Reading a nanobody's interface with ribosomal protein bS18

The starting design is a nanobody that sits with all three CDR loops and part of its framework against bS18, a protein of the bacterial small ribosomal subunit. All structures and binding effects here are computed, not measured.

Target: MAFKKKFAPRRKFCRFCADKELPIDYKRADILRDFITERGKIIARRITGTCAHHQRVLTREIKRARQMALLIYTATHSSDVKKKSIL

Starting design: EVQLVESGGGLVQPGGSLRLSCTASGMISRTNFMGWYRQAPGNQRELAATILSRGTTIYADSVKGRFTISRDKNTVYLQMNSLKPEDTAVYYCHLIEIDDDDDANDYWGQGTQVTVSS

Predicted starting complex, target first:
């Protein structure tokens, strides 16, 4: 029987707790993009290990970035993404 | 299946440098987190550094300014400078690959020993 090491990161390994200089800010779409999938879905904290507090802040700022057209909400085709101007 | 191949560990004097590398073999999703965790004897595994798929780098406070993580496609590098005895640990490459269905897979390397001793 093959052993598959499939472990979720422990919660005390929240990256925002570990690196307090890492901003969670809707104006930093370059950082926020790393916490959404290619389709624009917010990555669950169970996957990233982000603590509950930072996940709430992250979700809020991603939603603000979507409202300000700095992040796409959802893309079903890559051509739709290429027409968007990035500031 | 993804395999992680680590290299670059060894014995080094305090103040010295080492460069770790880890290559993910196989196909991985575009959304992924790669990095390094470390575990000293008798301690729990802790984050050292991680690089996210679009280039965001994250460092634990204990290594910030001394370690630099970088990435070339499926290979991640950890440049470790100004090494201290407290950096002695087994360093594990870690990959989380995330698909668009909010499913994810974690992969761990077998670990490479870094020993900082005079």

Numbering runs sequentially along each chain. In CDR1, R30 pairs with target E38, and F33 rests on target R15, F35 and T48. CDR2 gathers around target D34, while CDR3 reaches target E38, R39, K41, I43 and I47. Each mutant is compared with the baseline, the best design so far.

Problem. How does F33→P/I98→V, in CDR1 and CDR3, affect the nanobody?

Solution. It ranks far worse, with no reliable pose. Proline removes the aromatic ring lying on target R15, F35 and T48, and valine shortens the side chain touching target I43 and I47. Either loss of packing could be responsible.

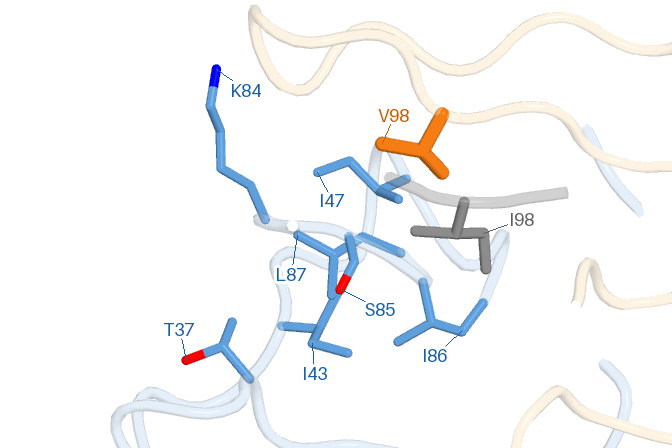
Binder I98→V near target I43 and I47, with the old side chain gray, the new one orange and target residues blue. The close-ups each come from a single predicted structure, whose polar contacts are dashed; the text counts only contacts that most of the models share.

Problem. What follows from R30→D/R54→G/I58→V?

Solution. Binding is predicted to weaken sharply, and placement becomes uncertain. Aspartate would repel target E38, the salt-bridge partner of R30. Glycine gives up packing on target R33 and D34, and valine offers less to target R15, D19 and L22.

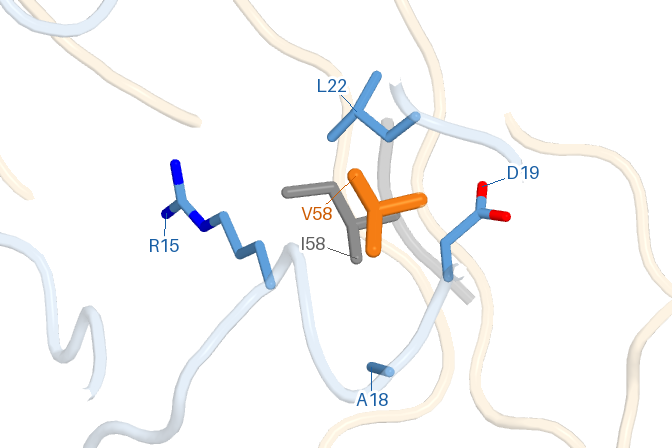
Binder I58→V beside target R15, A18, D19 and L22.

Problem. What about S53→D/D100→S, in CDR2 and CDR3?

Solution. The pair is predicted to be tolerated, and the baseline stays. D53 keeps the backbone hydrogen bond to target D34 but trades the side-chain bond for a nearby like charge. S100 leaves target E38, R39 and K41 and only grazes T37, so the D100 contacts seem dispensable.

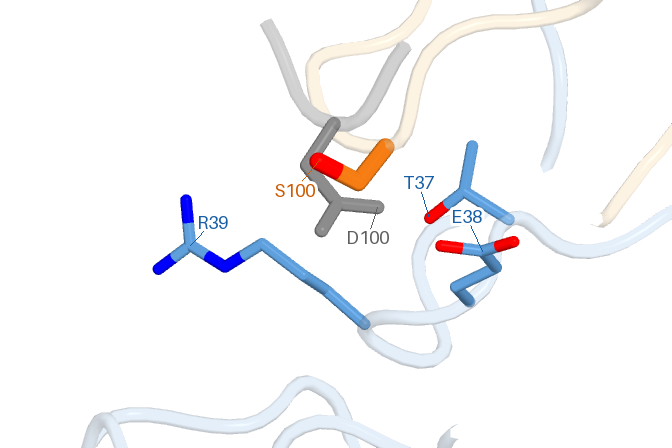
Binder D100→S near target T37, E38 and R39.

Problem. Where does T56→P/N105→Q rank?

Solution. Far lower, without a dependable pose. T56 hydrogen-bonds to target D34 through backbone and side chain, and proline has neither an amide hydrogen nor a hydroxyl. Since N105 has no steady contact, proline is the likelier cause.

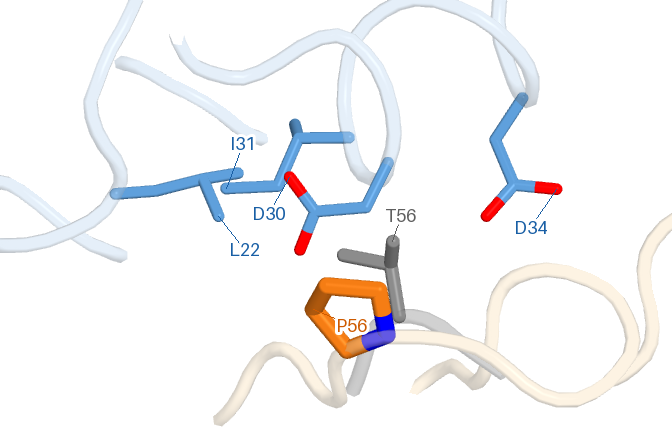
Binder T56→P, overlaid on the earlier pose, near target I31 and D34.

Problem. How does L52→R/I58→F/I96→V fare?

Solution. It is predicted to be very damaging, leaving no convincing complex. Arginine puts a long, charged chain where leucine meets target D34 and F35, and phenylalanine may crowd target R15, D19 and L22. I96 only brushes the target, but no substitution can be singled out.

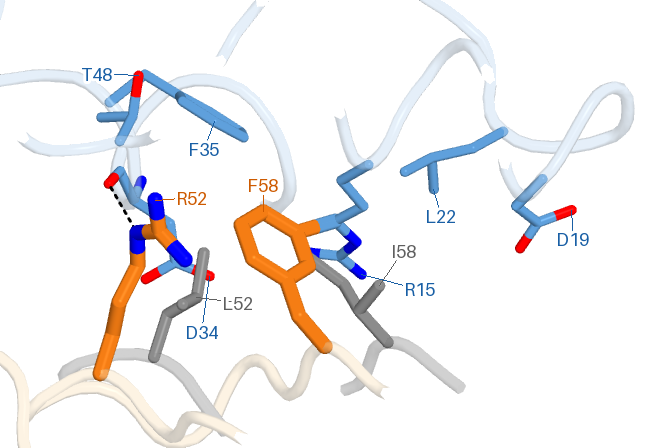
Binder I58→F/L52→R among target R15, L22, D34 and F35.

Problem. What does N32→K/D100→E do?

Solution. It is predicted to strengthen binding greatly and becomes the baseline. Where N32 had no steady contact, K32 hydrogen-bonds to the backbone of target R33 and I36, lies against D34 and forms a salt bridge with E38. A long cationic chain plausibly suits these carbonyls and acids. However, the pose shifts and E100 trades the D100 contacts for a backbone bond to target K82, so the credit cannot be divided.

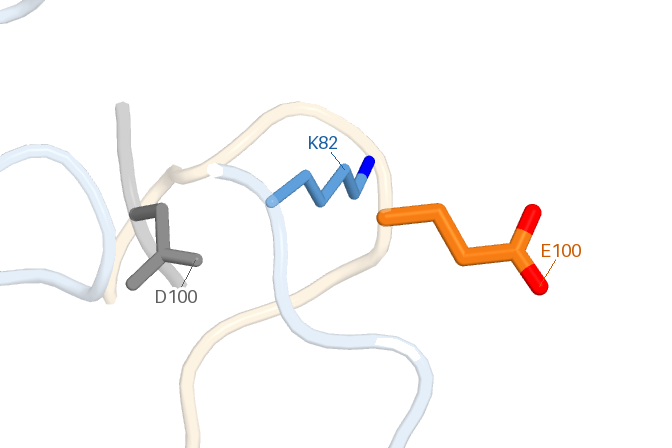
Binder D100→E near target K82, with the old binder overlaid on the new pose.

Problem. With those carried forward, how does T50→L/D102→N compare?

Solution. It ranks much worse and has no trustworthy pose. Leucine cannot make the hydrogen bond from T50 to target R15. Asparagine removes the charge of D102, which now bonds to target T37, E38, R39 and K41. Either could matter.

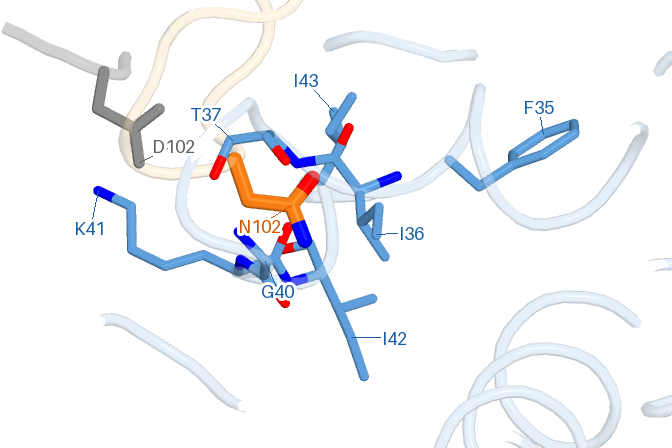
Binder D102→N, overlaid on the earlier pose, near target T37 and K41.

Problem. What is the effect of M27→T/Y59→F, in CDR1 and CDR2?

Solution. This mutant ranks higher and is the new baseline. Position 27 has no steady contact before or after, and F59 keeps the backbone bond to target D19, which needs no hydroxyl. Binder Y37 gains packing on target R15, but contacts explain little here.

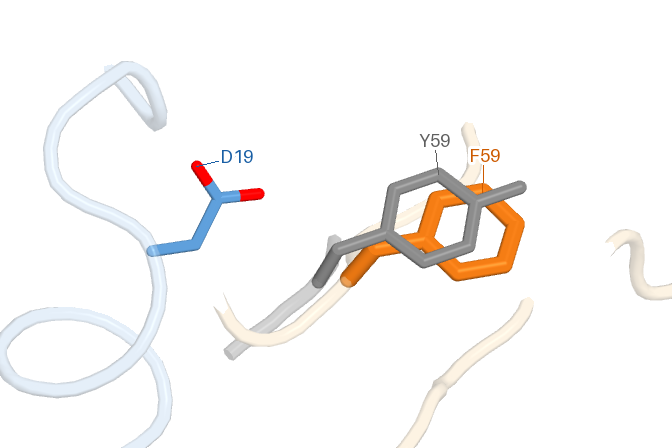
Binder Y59→F beside target D19.

Problem. What happens with K32→D/F33→N/R54→Y?

Solution. Predicted binding weakens severely, and no pose is convincing. Aspartate cannot donate lysine's hydrogen bonds to the backbone of target R33 and I36. Asparagine removes the ring on target R15, D34 and F35. Tyrosine ends a like-charge pairing with target R33, but any benefit is hidden.

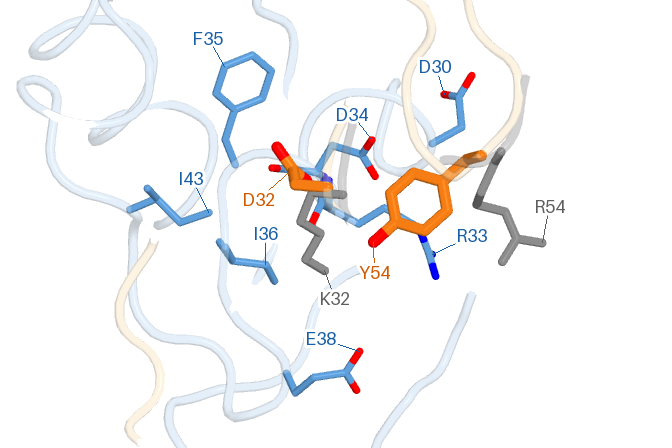
Binder R54→Y/K32→D, overlaid on the earlier pose, near target R33, D34 and I36.

Problem. How does T50→R/A104→K rank?

Solution. It ranks far lower, with no credible placement. Arginine would face the positive charge of target R15, and lysine puts bulk and charge where alanine fits against target I43 and I47. Both look like mismatches.

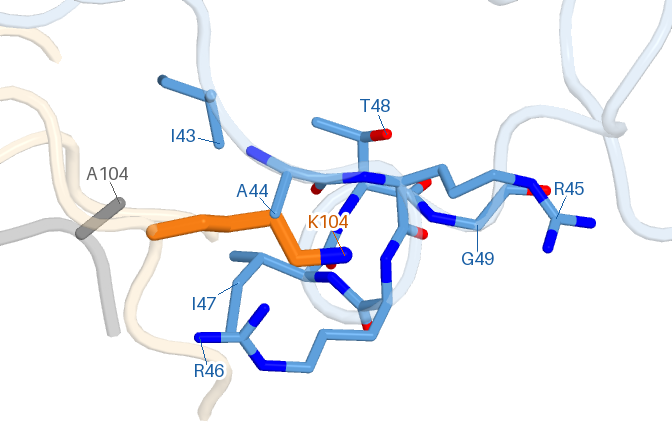
Binder A104→K, overlaid on the earlier pose, near target I43 and I47.

Problem. What comes of I58→K/D102→E?

Solution. The pair is predicted to be highly damaging, and the pose is unresolved. Lysine replaces a hydrophobic contact beside target L22 and the positive R15. Glutamate keeps the charge at 102 but may overreach the hydrogen-bond partners from target T37 to K41.

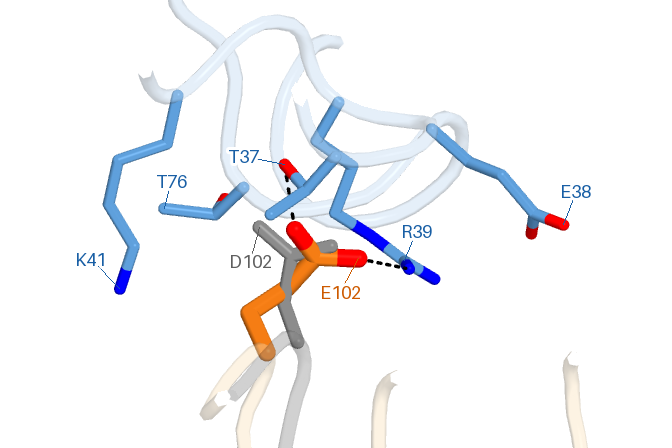
Binder D102→E near target T37, E38, R39 and K41.

Problem. Where does F33→Y/A104→S leave the design?

Solution. It ranks worse. Y33 bonds to the backbone of target D34 and touches T48 but leaves F35, while S104 keeps target I47 and loses I43. The pose shifts, and binder K32 loses its hold on target R33, D34 and I36. The added hydroxyls may cost more than they bring.

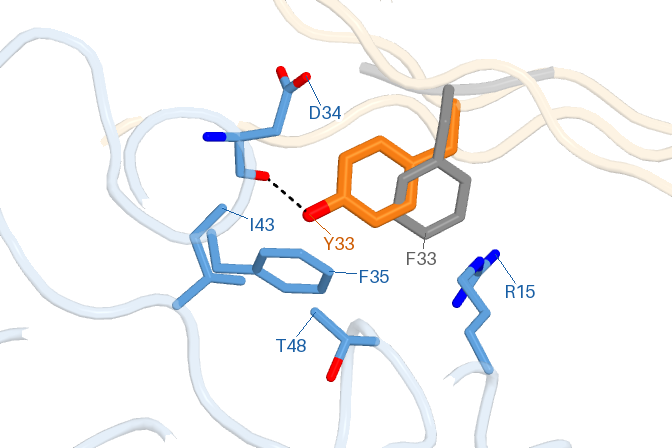
Binder F33→Y near target R15, D34, F35 and T48, with the old binder overlaid on the new pose.

Problem. How does I98→L/D102→N, both in CDR3, compare?

Solution. It ranks about level, so the baseline stands. Leucine contacts target T37 and E38 as isoleucine does. N102 keeps a bond to the backbone of target E38 but loses the others, and binder D103 loses its salt bridge to target K41. This tolerance suggests that T50→L was the main problem in T50→L/D102→N.

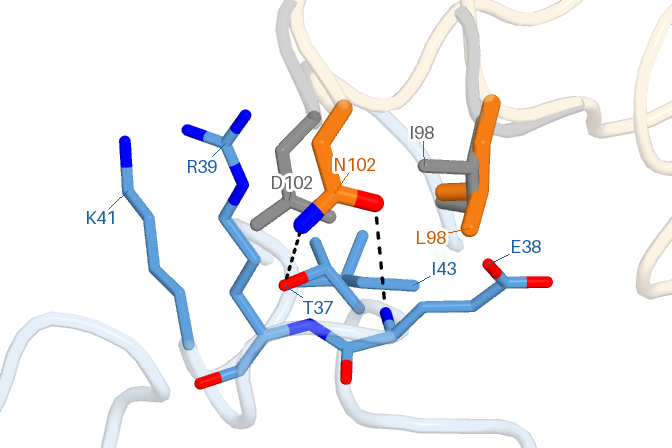
Binder D102→N/I98→L near target T37, E38, R39 and K41.

Problem. What does T31→I/D99→T/D101→Y change?

Solution. It is predicted to be advantageous and is carried forward. None of the new side chains steadily touches the target, and D101 only skimmed target R39. Binder R54 gains contact with target D30, while binder D61 leaves target K20. Altered loop shape or charge might help, but contacts do not explain the gain.

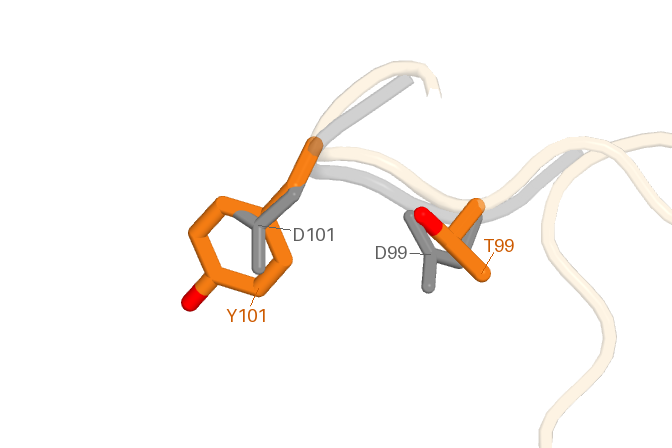
Binder D101→Y/D99→T, with no target residue close enough to draw.

Problem. How does CDR3 respond to I96→N/D103→F?

Solution. The mutant ranks much lower and lacks a reliable pose. Asparagine makes the contact with target I47 and T48 polar, and phenylalanine cannot form the salt bridge with target K41. Lost hydrophobic packing may be the larger cost, since that bridge proved expendable earlier.

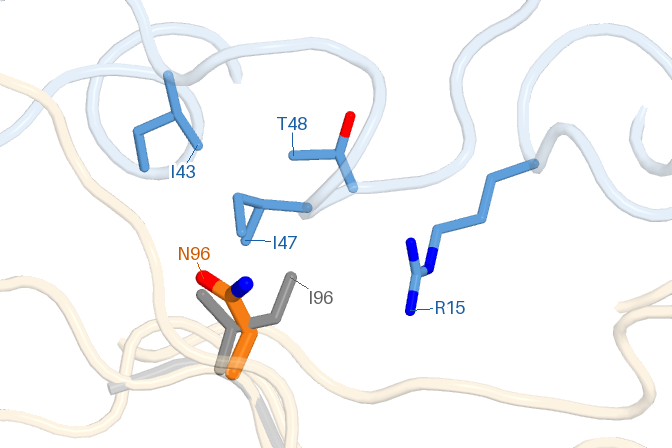
Binder I96→N, overlaid on the earlier pose, near target I47 and T48.

Problem. What results from T50→I/I96→V/D103→E?

Solution. Binding is predicted to weaken greatly. I50 touches target R15 without the hydrogen bond, V96 keeps target I47 but loses T48, and E103 no longer pairs with target K41. Binder F33 also slips off target D34 and F35. Modest substitutions apparently add up.

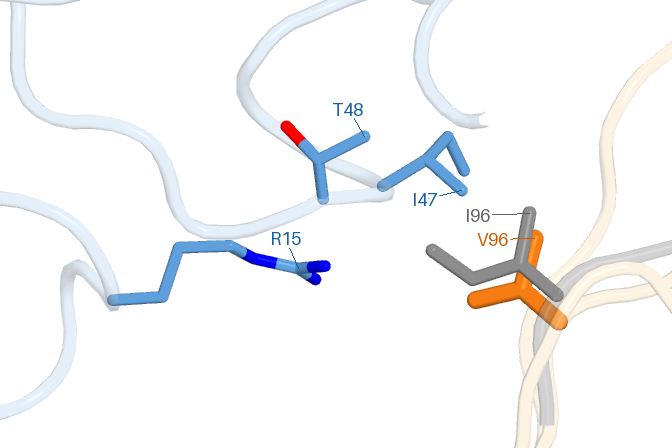
Binder I96→V beside target R15, I47 and T48.

Problem. How does L52→Q/H94→R fare?

Solution. It ranks far worse. Q52 gains a hydrogen bond to target D34 but loses the packing on I31. R94 bonds to the backbone of target I47 instead of R15, perhaps repelled by that arginine. Binder F33 again leaves target D34 and F35, and the new bonds do not seem to compensate.

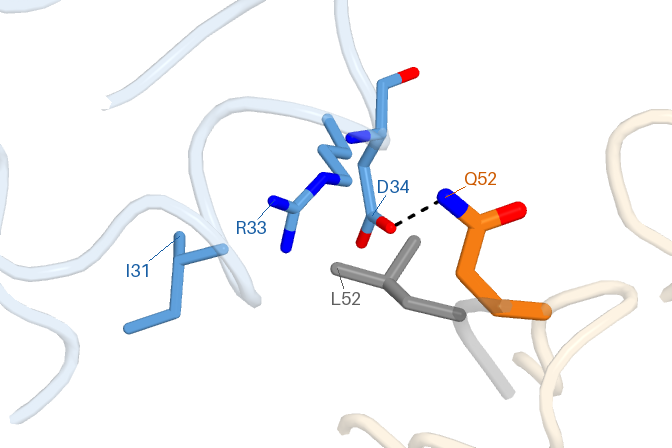
Binder L52→Q near target I31, R33 and D34.

The best design carries M27→T/T31→I/N32→K/Y59→F/D99→T/D100→E/D101→Y. It ranks far better than the start, and its interface is predicted with confidence.

Final design: EVQLVESGGGLVQPGGSLRLSCTASGTISRIKFMGWYRQAPGNQRELAATILSRGTTIFADSVKGRFTISRDKNTVYLQMNSLKPEDTAVYYCHLIEITEYDDANDYWGQGTQVTVSS

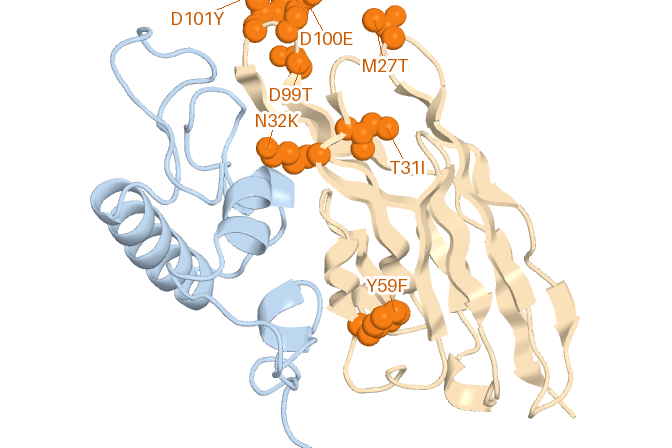
The final complex, with the target pale blue, the binder pale orange and side chains that differ from the start as orange spheres.

What does bS18 want? Every mutant combines substitutions, so single-position preferences are inferences. The predictions favor lysine at binder position 32 for the backbone of target R33 and I36, arginine at 30 for target E38, and phenylalanine at 33 across target R15, D34 and F35. Target R15 appears to suit the hydrogen-bonding partners T50 and H94. Hydrophobic L52, I58, I96 and the small A104 cover target I31, L22, I47 and I43. Binder D102 and D103 engage the stretch from target T37 to K41, though asparagine is tolerated at 102.

The predictions disfavor proline at 33 or 56, acids at 30 or 32, added positive charge beside target R15, and polar replacements at the hydrophobic contacts.